The surface this nanobody covered on its target, a bacterial HicB family protein, was made of an acidic helix studded with aromatic side chains and the strands and loops beside it. The structures here were model-generated, and every effect on binding was predicted from them rather than measured.

Target sequence: MKEYKGYTATIEVADDVLHGEIIGIRDVVTFEADSIPELQRAFEDSVDDYLEFCASEGVKPGKSFSGQFIIRTTPDLHRRVHSAAATAGESVNAWVAQILERETVK

Starting nanobody: QVQLAESGGGLVQPGGSLRLSCSASGGFFAARTFGWYRQAPGKQRELVASIEAGIERKTNYADSVKGRFTISRDNVEKRVYLEMNNLKPEDTAVYYCNAEIMDKDYWGQGTQVTVSS

Numbering runs sequentially along each chain, not by an antibody scheme. Every mutation was made in the nanobody, on the best design up to that point (the working design).

## Mutant 1: isoleucine 55 to aspartate

Ile55, in CDR2, lay against the target's Glu12 and His19. According to the prediction, the aspartate mutant bound worse than the starting design. It had no reliable pose, but trading a nonpolar contact for a negative charge beside a glutamate was a plausible cause.

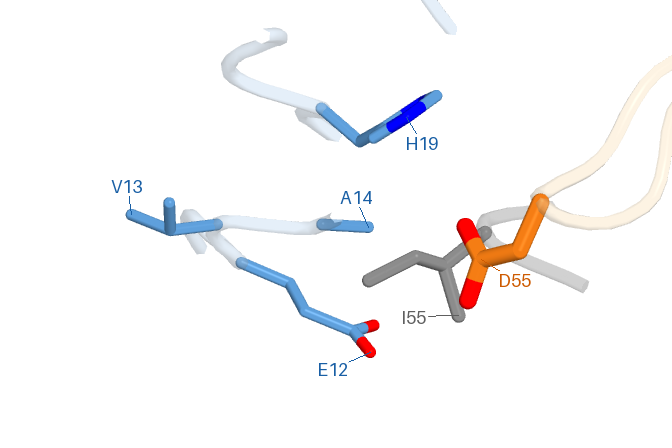
Isoleucine 55 to aspartate near Glu12 and His19, with the old side chain gray, the new one orange and target residues blue. The close-ups each come from a single predicted structure, whose polar contacts are dashed; some don't hold up in repeat predictions, and the text doesn't count them.

## Mutant 2: arginine 32 to leucine

Arg32, in CDR1, only grazed the target's Val28. The mutation weakened the predicted association. The model could not place this mutant with confidence, so no contact explained the loss, though removing positive charge may have hurt against an acidic target.

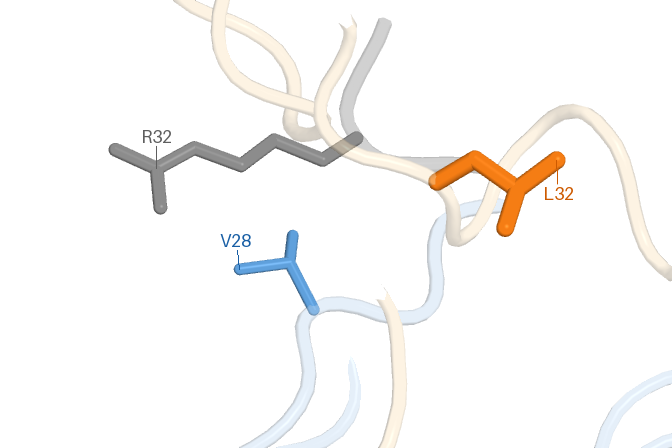
Arginine 32 to leucine beside the target's Val28.

## Mutant 3: phenylalanine 29 to leucine

Phe29, also in CDR1, had no consistent contact at this stage. The modelled complex with leucine was likely about as tight as before. Its pose was uncertain, which left little to interpret.

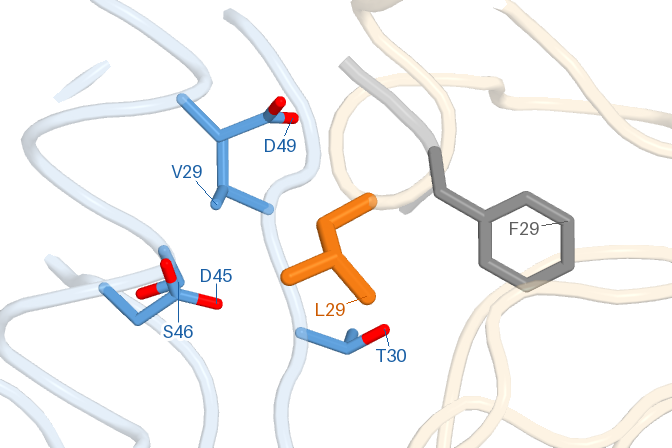
Phenylalanine 29 to leucine, with the target's Thr30, Ser46 and Asp49.

## Mutant 4: glycine 26 to lysine

Gly26, in CDR1, made no lasting contact with the target. Predicted binding improved with lysine, and this became the working design. Lys26 lay along Glu52, Phe53 and Ser56 of the target helix, while the nanobody's Lys78 lost its salt bridge to Asp49. The long side chain probably helped by adding packing and bringing positive charge to an acidic patch.

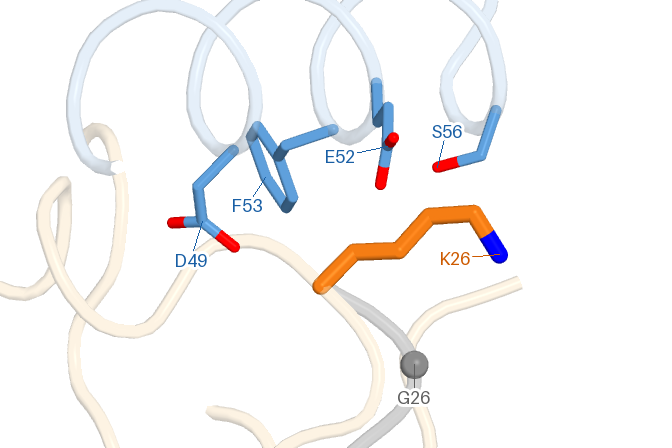
Glycine 26 to lysine, with the target's Glu52, Phe53 and Ser56.

## Mutant 5: phenylalanine 29 to histidine

With Lys26 present, Phe29 packed against the target's Thr30, Phe31, Asp45, Ser46 and Asp49, and its backbone hydrogen-bonded to Asp49 and the Thr30 backbone. The histidine mutant was predicted to bind far better and was carried forward.

His29 touched fewer residues, but it kept both backbone bonds and added one from its side chain to the Thr30 backbone. A ring able to hydrogen-bond apparently suited this partly polar spot between strand and helix.

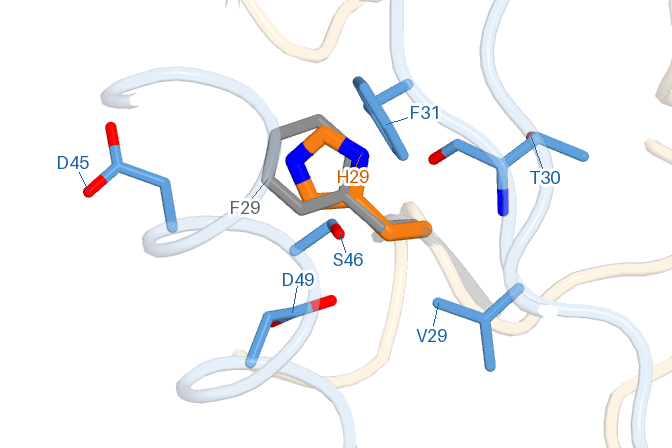
Phenylalanine 29 to histidine among the target's Thr30, Phe31, Ser46 and Asp49.

## Mutant 6: lysine 104 to arginine

Lys104, in CDR3, just brushed the target's Glu57. Arginine left the computed association essentially unaltered, so lysine stayed. Arg104 did form a salt bridge with Glu57, but such pairs often gain little at an interface's edge, where water competes for both charges.

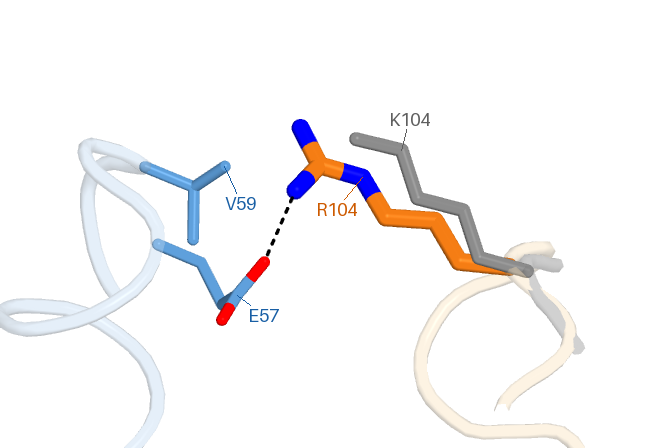
Lysine 104 to arginine near the target's Glu57 and Val59.

## Mutant 7: phenylalanine 28 to valine

Phe28, in CDR1, hydrogen-bonded to the target's Asp49 through its backbone. The modelled complex with valine was likely looser than with the working design. That bond survived, but the neighboring His29 swapped its side-chain bond to the target's Thr30 for one to Asp49. The phenyl ring may have been supporting the loop's shape.

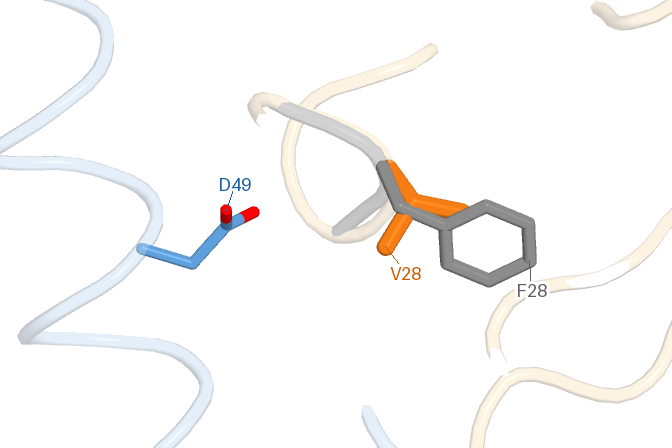
Phenylalanine 28 to valine beside the target's Asp49.

## Mutant 8: alanine 30 to valine

Ala30, in CDR1, made only glancing contact with the target's Val28, Val29, Asp49 and Tyr50. Predicted binding improved, and valine joined the working design. Val30 rested against Tyr50, suggesting that its extra methyl groups filled a nonpolar gap alanine could not span.

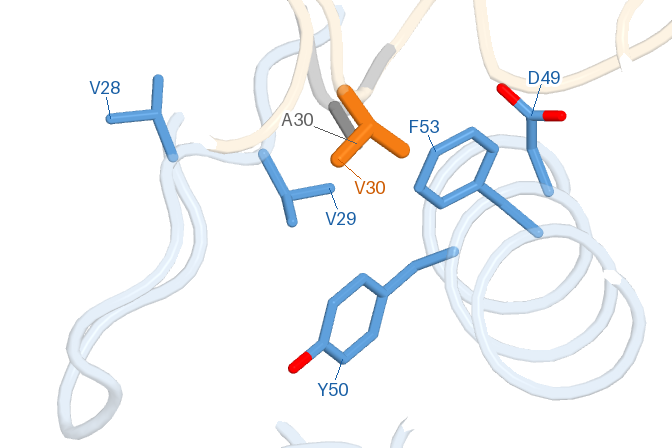
Alanine 30 to valine, with the target's Val28, Val29, Asp49 and Tyr50.

## Mutant 9: tyrosine 106 to lysine

Tyr106, in CDR3, packed against the target's Phe53 and Glu57 and hydrogen-bonded to the latter. According to the prediction, the lysine mutant bound worse than the working design. Lys106 formed a salt bridge with Glu57 but gave up the packing, and Lys26 came away from the target's Phe53 and Ser56. The charge pair seemed a poor substitute for the ring.

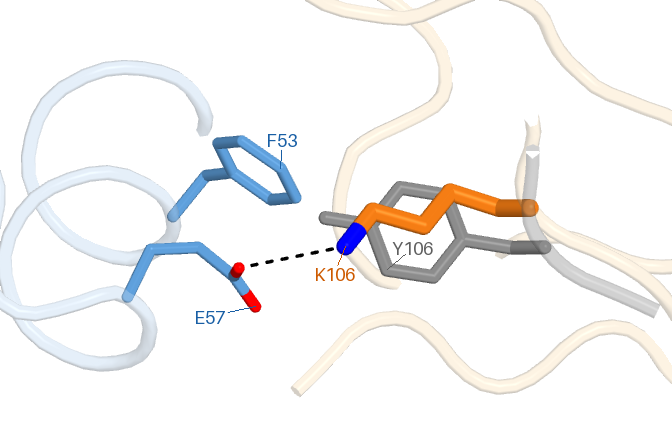
Tyrosine 106 to lysine, with the target's Phe53 and Glu57.

## Mutant 10: isoleucine 101 to proline

Ile101, in CDR3, leaned on the target's Phe53. Proline weakened the predicted association. It still touched Phe53, but Tyr106 stopped packing on the target's Glu57, and Ile55 lost a backbone hydrogen bond to the target's His19. Proline's constrained backbone may have distorted CDR3 and shifted the fit.

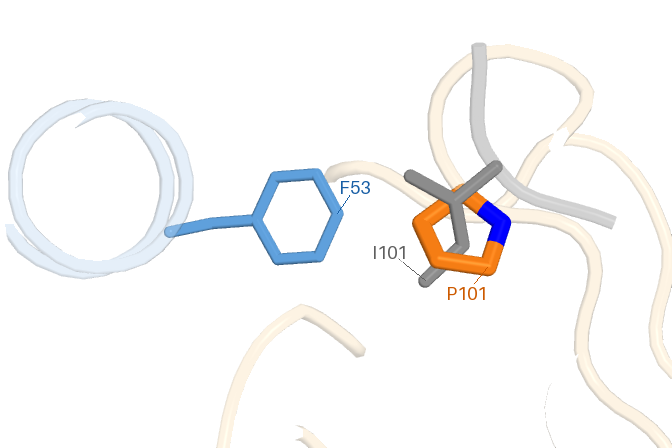
Isoleucine 101 to proline against the target's Phe53.

## Mutant 11: isoleucine 101 to methionine

The same isoleucine, packed on the target's Phe53, was changed again. The modelled complex was likely no tighter or looser, and isoleucine was retained. Met101 made the same contact, so either hydrophobic side chain appeared adequate on an unconstrained backbone.

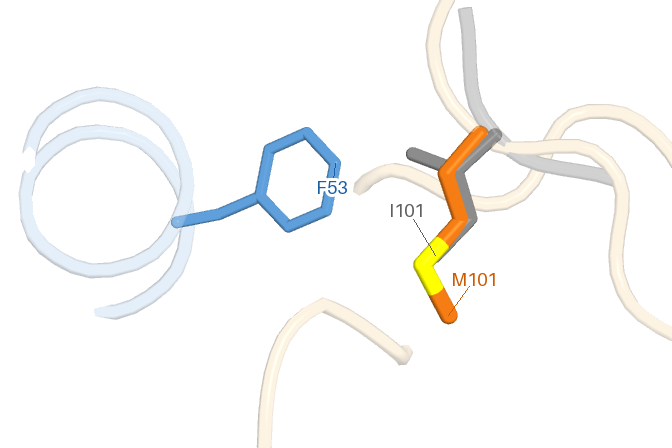
Isoleucine 101 to methionine against the target's Phe53.

## Mutant 12: phenylalanine 28 to leucine

Phe28 still held its backbone bond to the target's Asp49. With leucine, predicted binding was severely impaired. Leu28 lost that bond and merely skimmed the target's Thr30. Gly27 also let go of Asp49, and Lys26 left Phe53 and Ser56. New target contacts from the nanobody's His29 and Arg32 did not compensate. As with valine, removing the ring seemed to unsettle CDR1.

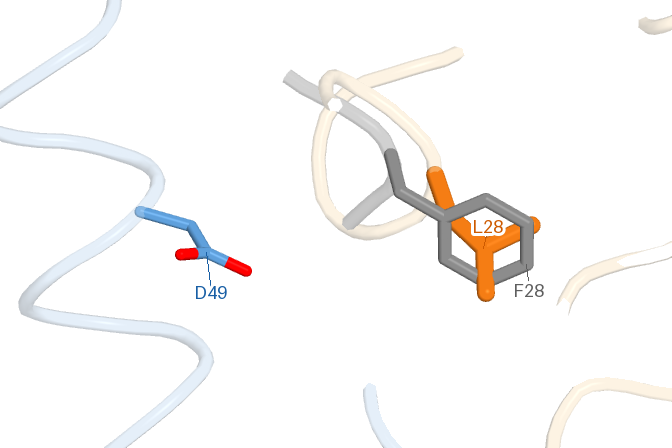
Phenylalanine 28 to leucine beside the target's Asp49.

## Mutant 13: arginine 57 to lysine

The nanobody's Arg57, in CDR2, formed a salt bridge with the target's Glu32. The lysine mutant was predicted to bind better and became the working design. Lys57 made the same salt bridge, so the contacts did not explain the gain.

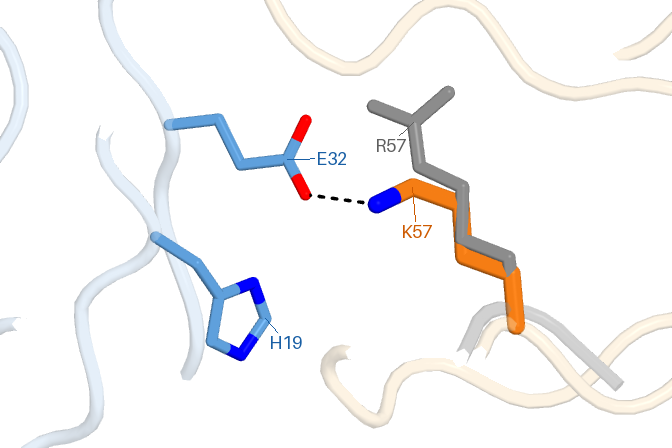
Arginine 57 to lysine, with the target's His19 and Glu32.

## Mutant 14: glycine 27 to lysine

Gly27, in CDR1, made a backbone hydrogen bond to the target's Asp49. Lysine weakened the computed association. Lys27 hardly reached the target's Phe53, and positions 27 and 28 both lost their bonds to Asp49. The nanobody's Val2 and Lys26 slipped off Phe53, though Val30 moved onto it. This close approach may require glycine's small size or backbone freedom.

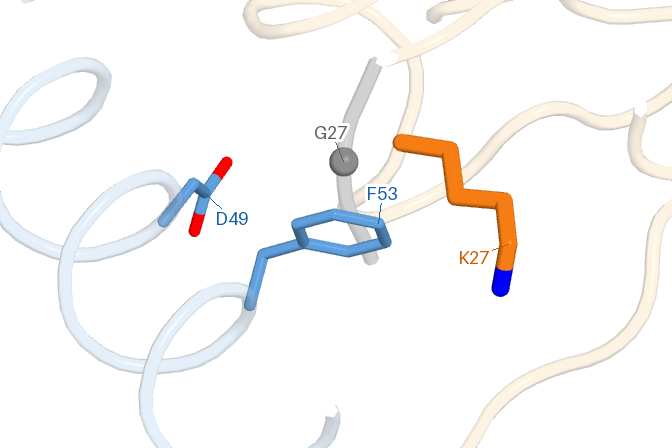
Glycine 27 to lysine, with the target's Asp49 and Phe53.

## Mutant 15: tyrosine 106 to aspartate

Tyr106 covered the target's Phe53 and hydrogen-bonded to Glu57. The modelled complex with aspartate was likely much looser. Asp106 scarcely touched Phe53 and lost Glu57, and new contacts from the nanobody's Gln1 and Val30 did not rescue it. Like lysine, aspartate lacked the ring, and it probably added repulsion from Glu57.

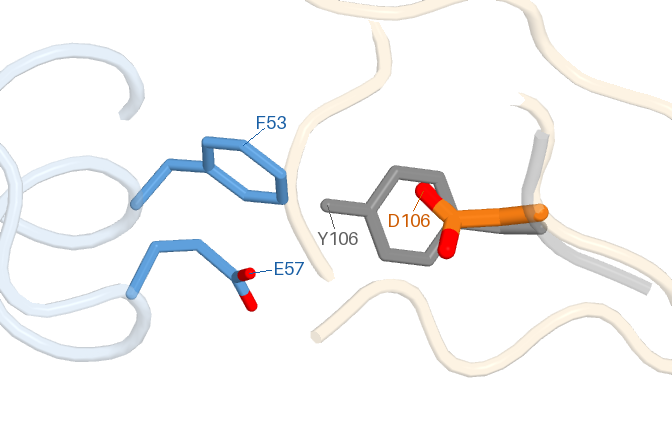
Tyrosine 106 to aspartate, with the target's Phe53 and Glu57.

## Mutant 16: glycine 27 to glutamate

Gly27 was again the starting point, bonded through its backbone to the target's Asp49. Predicted binding was greatly impaired. Glu27 found no stable contact, and positions 27 to 29 all lost their backbone bonds to Asp49, although the nanobody's Lys78 regained its salt bridge there. Since both charges fared poorly, losing glycine was probably the shared problem, with repulsion making glutamate worse.

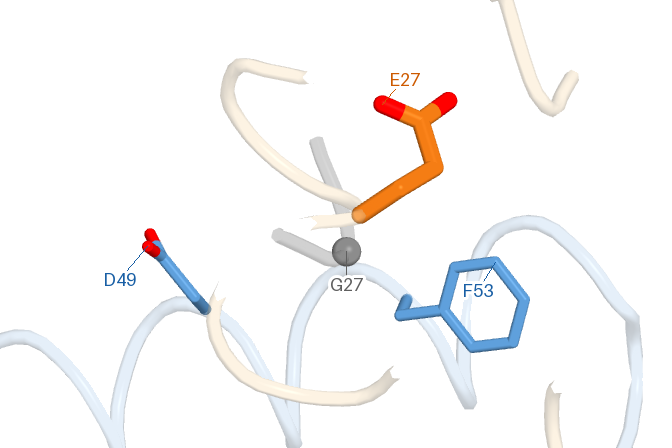
Glycine 27 to glutamate, with the target's Asp49 and Phe53.

## Mutant 17: lysine 104 to glutamate

Lys104 had only its faint contact with the target's Glu57. According to the prediction, the glutamate mutant bound about the same, and lysine was kept. Glu104 had no steady contact. Together with the arginine result, this suggested that the position contributed little, whatever its charge.

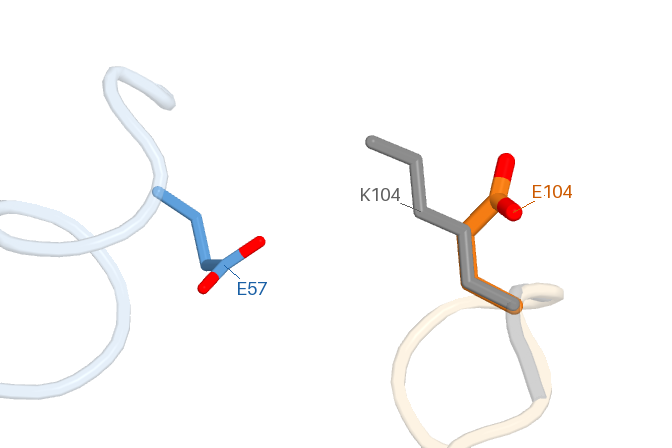
Lysine 104 to glutamate near the target's Glu57.

## Mutant 18: histidine 29 to tyrosine

His29 sat against the target's Phe31, Ser46 and Asp49, with its side chain bonded to the Thr30 backbone. Tyrosine weakened the predicted association. Tyr29 kept the backbone bonds and also reached the target's Asp45 but, like phenylalanine, lacked the side-chain bond to Thr30. That bond seemed to matter more than a larger ring.

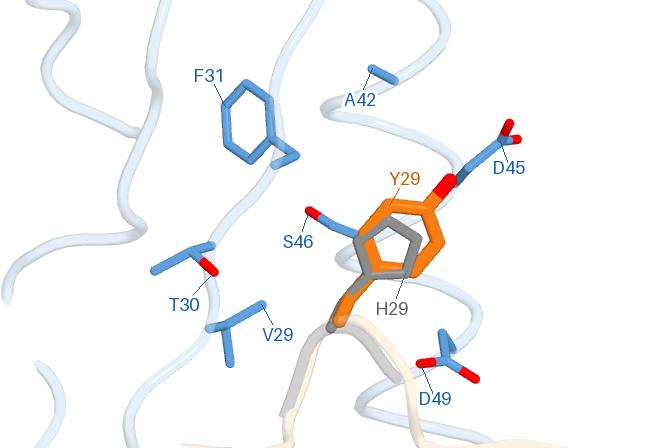
Histidine 29 to tyrosine among the target's Thr30, Phe31, Asp45 and Asp49.

## What the predictions favored

The best design was mutant 13, predicted to bind far better than the start and modelled with a confident interface. It combined glycine 26 to lysine, phenylalanine 29 to histidine, alanine 30 to valine and arginine 57 to lysine.

Final nanobody: QVQLAESGGGLVQPGGSLRLSCSASKGFHVARTFGWYRQAPGKQRELVASIEAGIEKKTNYADSVKGRFTISRDNVEKRVYLEMNNLKPEDTAVYYCNAEIMDKDYWGQGTQVTVSS

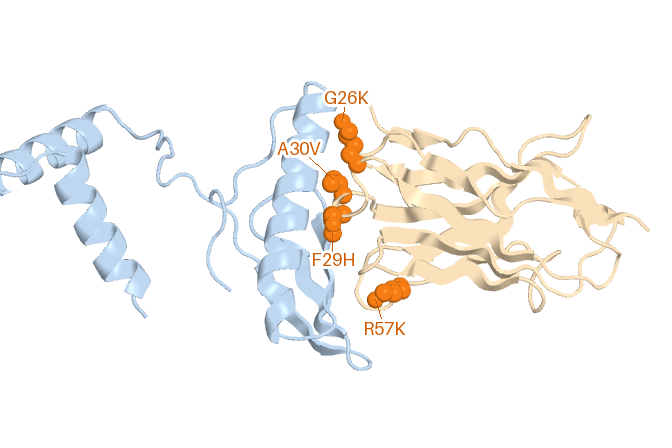
The final complex, with the target pale blue, the nanobody pale orange and the mutated side chains as orange spheres.

The predictions favored a CDR1 whose backbone at positions 27 to 29 gripped the target's Asp49. That went with glycine at 27, phenylalanine at 28, and histidine at 29 bonding to the target's Thr30. On either side, they preferred lysine at 26 along the helix and valine at 30 against the target's Tyr50.

The target's Phe53 was the main packing site, met by the nanobody's Val2, Lys26, Ile101, Met102 and Tyr106. Position 101 accepted isoleucine or methionine, while 106 did best with tyrosine. On the strands, the models favored isoleucine at 55 and lysine at 57, the latter paired with the target's Glu32.

They disfavored acidic side chains at 27, 55 and 106, proline at 101, aliphatic replacements at 28 and, less certainly, leucine in place of the nanobody's Arg32. Even on this acidic surface, positive charge was not worth the loss of Gly27's backbone bond or Tyr106's ring.